Biochemist: The target is a heavy-metal-associated domain-containing protein from Eubacteriales, possibly just one domain of it: MKAVLKVSGMNDSTDIREIQNVISEIEGIIASEVALKKKEVTIIYNNMYVELESIIGRIEDLGYTVI

The starting nanobody, numbered sequentially along the chain, is: QVKLEESGGGSVQAGGSLRLSCAASGHIYSSDTMGWFRQVPGKEREGVARIRIGDGSTWYADSVRDRFTISQDNAKNTVYLQMNSLKLEDTAIYYCTLLRIIRGSVPTAVRVWGQGTQVTVSS

A model of the two together, with the target as the first chain:
Amino acid sequence: MKAVLKVSGMNDSTDIREIQNVISEIEGIIASEVALKKKEVTIIYNNMYVELESIIGRIEDLGYTVI
Amino acid sequence: QVKLEESGGGSVQAGGSLRLSCAASGHIYSSDTMGWFRQVPGKEREGVARIRIGDGSTWYADSVRDRFTISQDNAKNTVYLQMNSLKLEDTAIYYCTLLRIIRGSVPTAVRVWGQGTQVTVSS
Repeated sequence: MKAVLKVSGMNDSTDIREIQNVISEIEGIIASEVALKKKEVTIIYNNMYVELESIIGRIEDLGYTVI
Repeated sequence: QVKLEESGGGSVQAGGSLRLSCAASGHIYSSDTMGWFRQVPGKEREGVARIRIGDGSTWYADSVRDRFTISQDNAKNTVYLQMNSLKLEDTAIYYCTLLRIIRGSVPTAVRVWGQGTQVTVSS
């Protein structure tokens, strides 16, 4: 599965690192990319292991907002 | 399609309590997440609390943990935020929100916002 999320609150490379780190901890994640200027997070994941709602929740727990 | 209406905001002295309500119009799915964000003028919105409708699982920001409680009344399509032991720093516009995943070949996230309700905490 591929998802592209619009995420507010990302301002610099520290935010990129935090988001990528939390996503990489999730079982079923294949790849992720953060496009800071577009305010986008792209995620490739196995939906048999993880639901998109859970991935979004982990991002928002860090203080970001999926819009 | 879904519309959110907040109520229960107002002014209260520090240490006091308020209860916010958010009524949703339209169909609410068990996979939806409803919750509250708040915004101080000049700052970005920050998450306060959320609840997943189907299983009732909750999350709270650290700054409000043990003081605020989110709950739901599914018969009324309503989510509540009980705010106890209010502090000056809790002063903000509080927004109800709903997050829905639209299922398809490429799943997408849709977020709905309420109009906001002012909470003012004074000393």

Structural biologist: Every structure and binding outcome here is computed, not measured.

Biochemist: How does R111L, in the binder's CDR3, compare with the starting design in affinity?

Structural biologist: It is predicted to fall short, so we keep the start. Neither version settles into a reliable position on the target, so contacts cannot explain the loss.

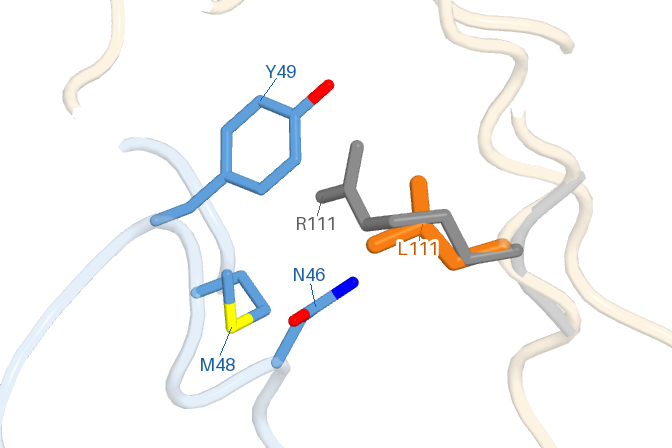
R111L near target N46, M48 and Y49, with the old binder laid onto the new pose (old side chain gray, new orange, target blue). Here and below, any dashes link polar atoms that lie close in one sampled model; the text goes by what most predictions agree on, which may be fewer bonds.

Biochemist: Does R111N strengthen or weaken the complex?

Structural biologist: It weakens the modelled complex and is dropped. The docking remains uncertain. Both a hydrophobic and a neutral polar replacement do worse, which suggests that arginine's charge or reach matters.

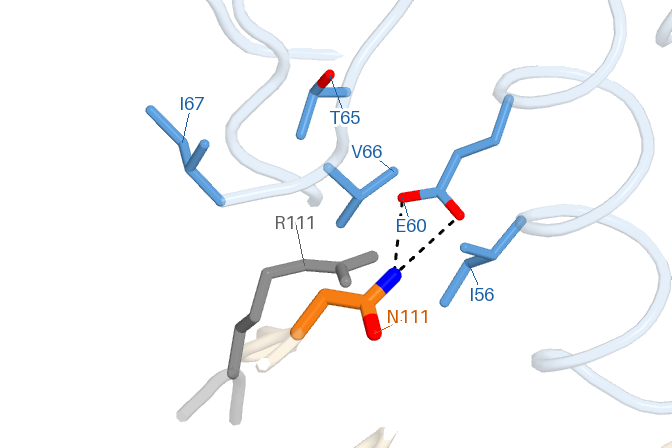
R111N with target I56, E60, T65, V66 and I67.

Biochemist: Does G104S, also in CDR3, weaken or strengthen binding?

Structural biologist: Neither; predicted binding is steady, and G104 stays. The glycine has no dependable placement, and the serine makes no lasting contact with the target.

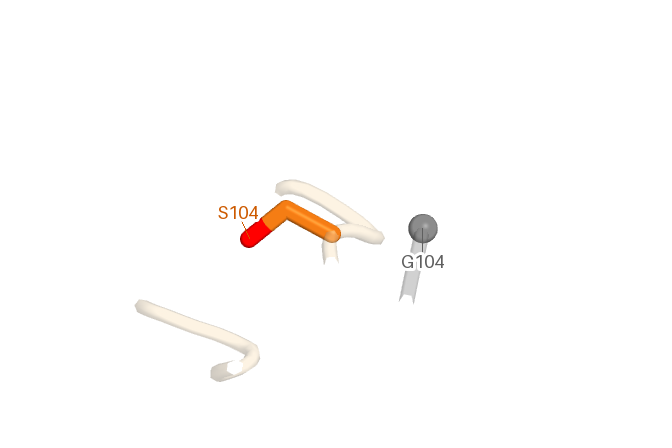
G104S, with no target residue close enough to draw.

Biochemist: If we swap in L99A, does the binder hold on any differently?

Structural biologist: Yes, it is predicted to lose hold, so the start remains the running best. The mutation removes hydrophobic surface from CDR3, but with neither version confidently docked, I cannot point to a lost contact.

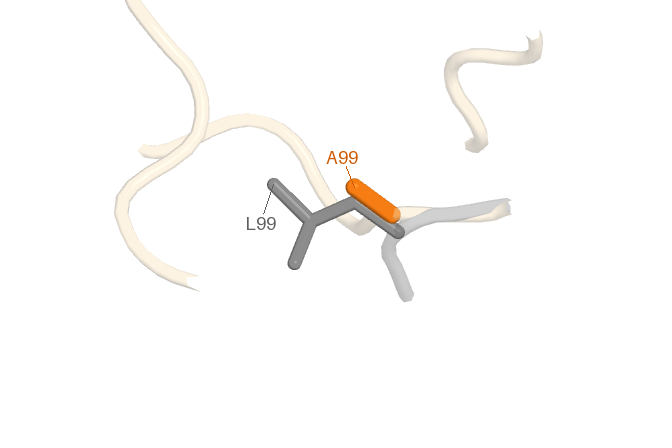
L99A, with the old binder laid onto the new pose and no target residue close enough to draw.

Biochemist: How does P107V compare with the running best?

Structural biologist: It far outperforms it in predicted affinity and becomes the running best. Where the proline version has no clear docking, V107 forms backbone-to-backbone hydrogen bonds with target K2 and V4 and rests against A3 and L52. Proline lacks an amide hydrogen and restricts the backbone, so replacing it probably lets CDR3 pair with the target's strand.

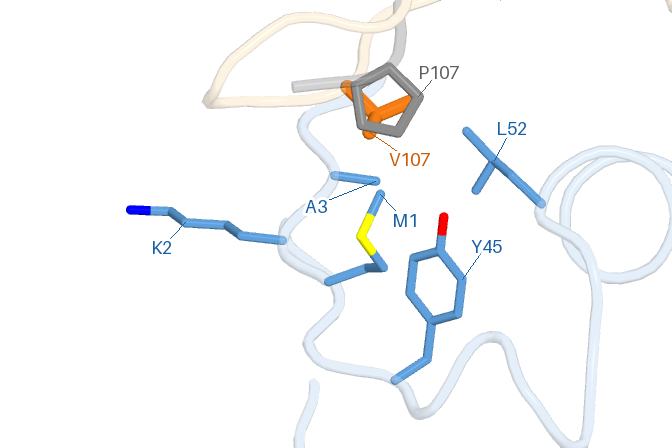
P107V with target M1, K2, A3, Y45 and L52.

Biochemist: Does A109L, further along that loop, strengthen or weaken the complex?

Structural biologist: It greatly weakens the predicted complex, so we keep A109. The alanine just grazes target L5, I56, V66 and I67, and with leucine the defined docking disappears. That hydrophobic patch might seem to invite a larger group, but there is probably too little room.

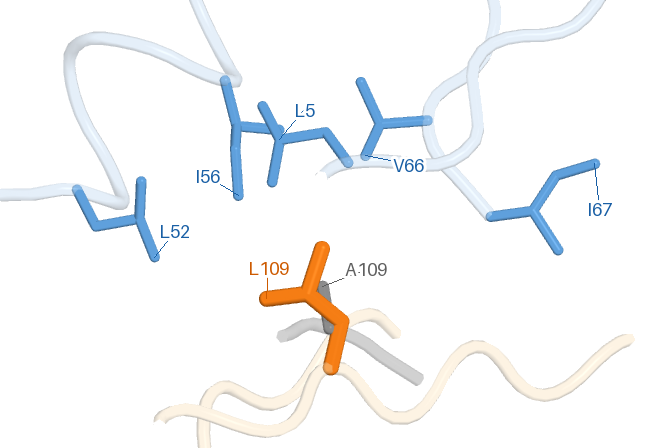
A109L with target L5, L52, I56, V66 and I67.

Biochemist: Does T108L weaken or strengthen binding?

Structural biologist: It sharply weakens predicted binding and is discarded. Binder T108 only brushes target V4, yet the leucine version has no reliable placement. So light a contact does not explain so large a loss.

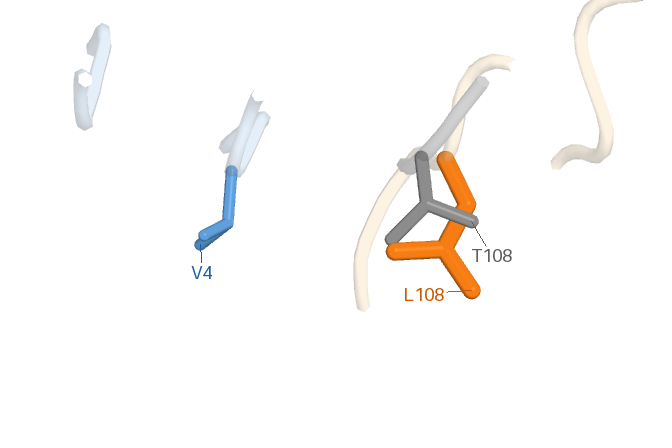
T108L with target V4.

Biochemist: If we swap in T108F instead, does the hold change?

Structural biologist: Yes, the modelled hold is far poorer, and T108 stays. Again the light touch on V4 gives way to uncertain docking. A large hydrophobic side chain here may favor a loop arrangement that cannot pair with the strand.

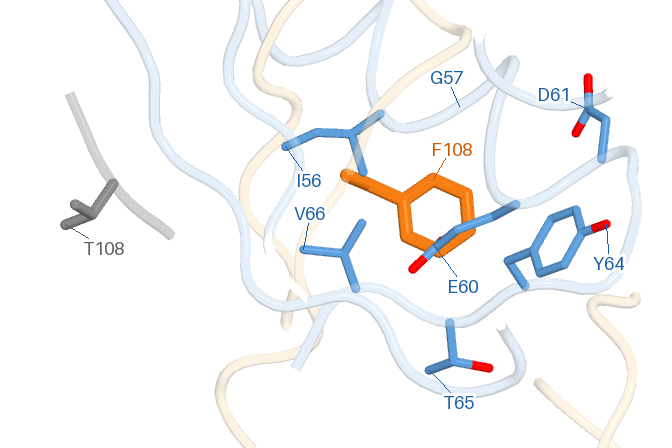
T108F, laid onto the earlier design's pose, with target I56, G57, E60, D61, Y64, T65 and V66.

Biochemist: How does V107S compare with the running best in affinity?

Structural biologist: It is predicted to outperform it, and we carry it forward. Serine gives up valine's packing against target A3 and L52 but keeps the backbone hydrogen bonds to K2 and V4. I infer that the pairing matters more than the packing, though the contacts do not show why serine is better.

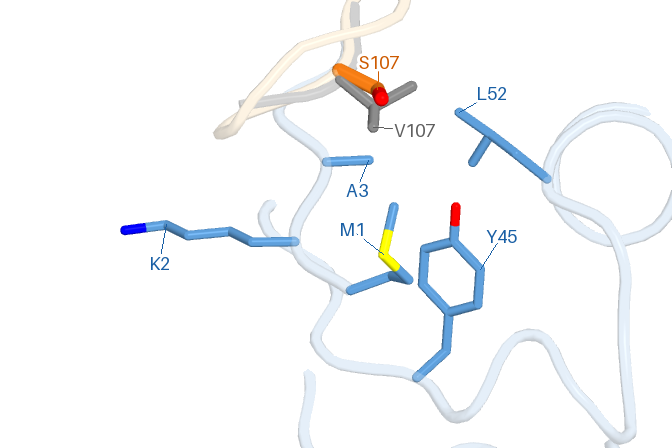
V107S with target M1, K2, A3, Y45 and L52.

Biochemist: Does L99F strengthen or weaken the complex?

Structural biologist: It weakens the computed complex a great deal, so L99 remains. Leucine lies against I56 on the target's helix, while phenylalanine touches V66 as well. The rigid ring may fit poorly despite reaching further. Alanine also lost in the starting design, so a medium-sized hydrophobic group seems best suited.

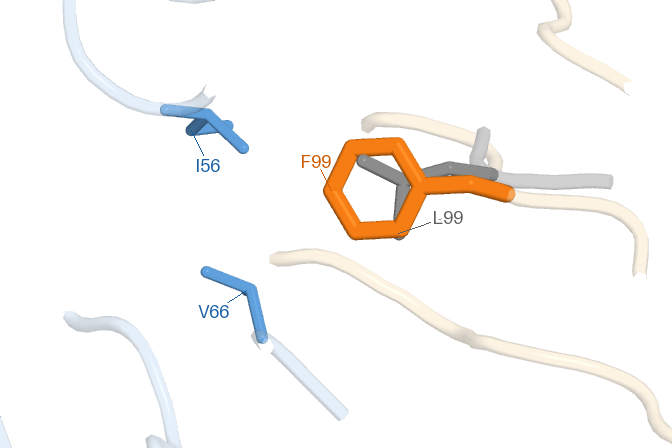
L99F with target I56 and V66.

Biochemist: Does R50F, in CDR2, weaken or strengthen binding?

Structural biologist: Predicted binding is much weaker, and we keep R50. The arginine forms a salt bridge with target D61 and a hydrogen bond to the backbone of G57. Phenylalanine can do neither and finds no stable contact. The binder also shifts, losing its R52 salt bridge to E53 and its W59 hydrogen bond to D61. R50 appears to anchor CDR2 on this acidic helix.

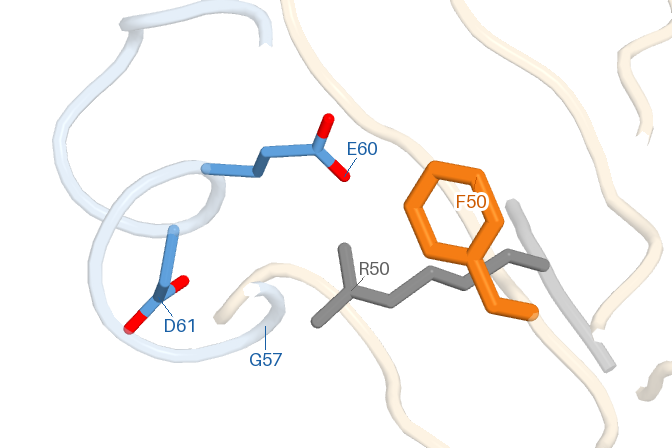
R50F with target G57, E60 and D61.

Biochemist: If we swap in I101K, in CDR3, does the binder hold on differently?

Structural biologist: Yes, it is expected to hold far less well, so I101 stays. Isoleucine nestles against target L52, E53 and I56. Lysine still touches L52 and E53 and adds a salt bridge to E53, but loses I56. Binder R52 and R103 lose their bridges to E53, and R52 its packing there too, while binder W113 gains contact with T65. The lysine probably competes for an acid that already has partners, at the cost of hydrophobic fit.

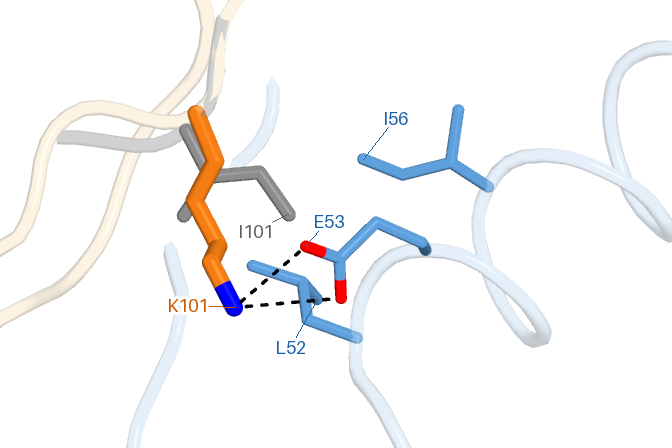
I101K with target L52, E53 and I56.

Biochemist: How does S107G compare with the running best?

Structural biologist: It falls short in predicted affinity, so we keep serine. The backbone bonds to target K2 and V4 persist, and binder R111 gains contact with T65, so the contacts do not account for the drop. Glycine's flexibility may make the paired conformation costlier to adopt.

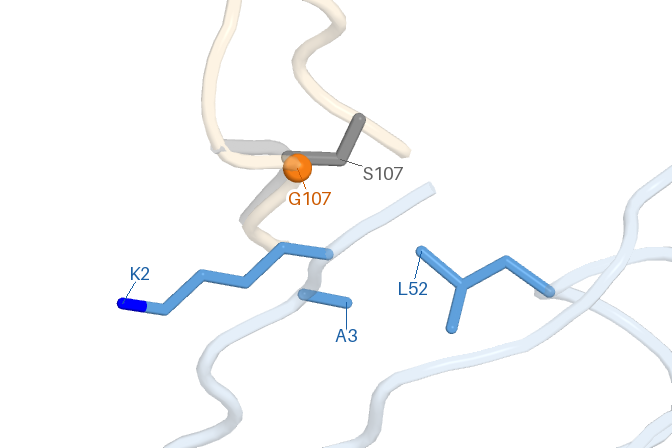
S107G with target K2, A3 and L52.

Biochemist: Does R103W, also in CDR3, strengthen or weaken the complex?

Structural biologist: It does neither in the prediction, and R103 stays. Arginine's salt bridge to target E53 is exchanged for tryptophan lying against L52 and E53. Where a hydrophobic residue adjoins an acid, either kind of interaction seems to serve.

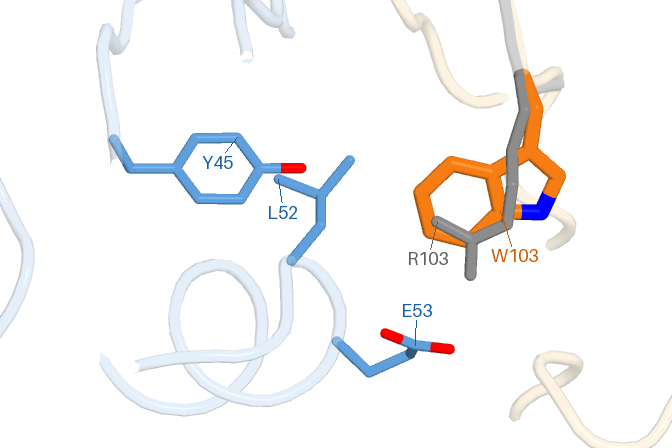
R103W with target Y45, L52 and E53.

Biochemist: Does T108E weaken or strengthen binding?

Structural biologist: Neither; computed binding is about the same, so we keep T108. Glutamate brushes target V4 as threonine does. Binder R52 loses its salt bridge to E53 without evident cost. Since glutamate is also larger than threonine, the leucine and phenylalanine losses probably reflect hydrophobicity or shape more than size alone.

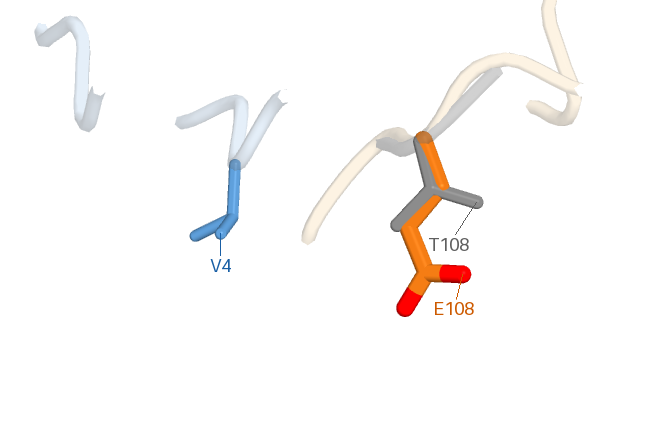
T108E with target V4.

Biochemist: If we swap in A109P, does the binder hold on any differently?

Structural biologist: Yes, its predicted hold is much weaker, and alanine stays. Proline presses on target L5, I56 and V66, which alanine only grazes, and loses the slight touch on I67. Binder W113 also gains contact with T65. The added packing does not compensate, perhaps because the ring crowds the site or strains the backbone near the strand pairing. As with leucine, more bulk seems unwelcome.

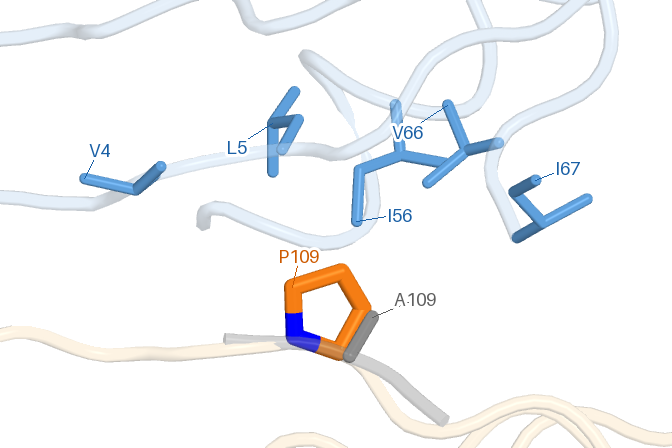
A109P with target V4, L5, I56, V66 and I67.

Biochemist: Which design is best overall?

Structural biologist: The one from the V107S trial, which differs from the start only by P107S. It is predicted to bind far better than the start, with moderate confidence in the interface. Its sequence is: QVKLEESGGGSVQAGGSLRLSCAASGHIYSSDTMGWFRQVPGKEREGVARIRIGDGSTWYADSVRDRFTISQDNAKNTVYLQMNSLKLEDTAIYYCTLLRIIRGSVSTAVRVWGQGTQVTVSS

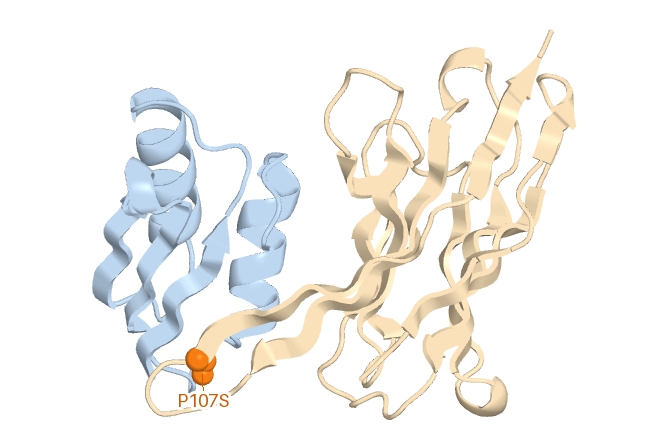
The final complex, with the target pale blue, the binder pale orange and the changed side chain, S107, as orange spheres.

Biochemist: What does this target want from a binder?

Structural biologist: The predictions favor a CDR3 backbone that pairs with target K2 and V4. At binder position 107, serine does best of the residues tried, and proline is the one to avoid. Beside it, binder V106 lies along target K2, A3 and V4. Position 108 favors a polar side chain, and 109 a small one. Medium-sized hydrophobic groups suit the helix, with binder L99 and I101 on target I56, and I101 also on L52.

The target's acids favor well-placed arginines. Binder R50 pairs with D61, and binder R111 pairs with E60 while hydrogen-bonding to the V66 backbone and touching I67. Binder R52 bridges to E51 and E53, and R103 to E53, though either bridge to E53 seems dispensable on its own. Binder W59 on D61 and framework F37 on T65 complete the interface, but neither is mutated here.

The predictions argue against replacing R50 or R111, putting lysine at 101 or glycine at 107, and adding hydrophobic bulk at 99, 108 or 109, even where it brings extra contact.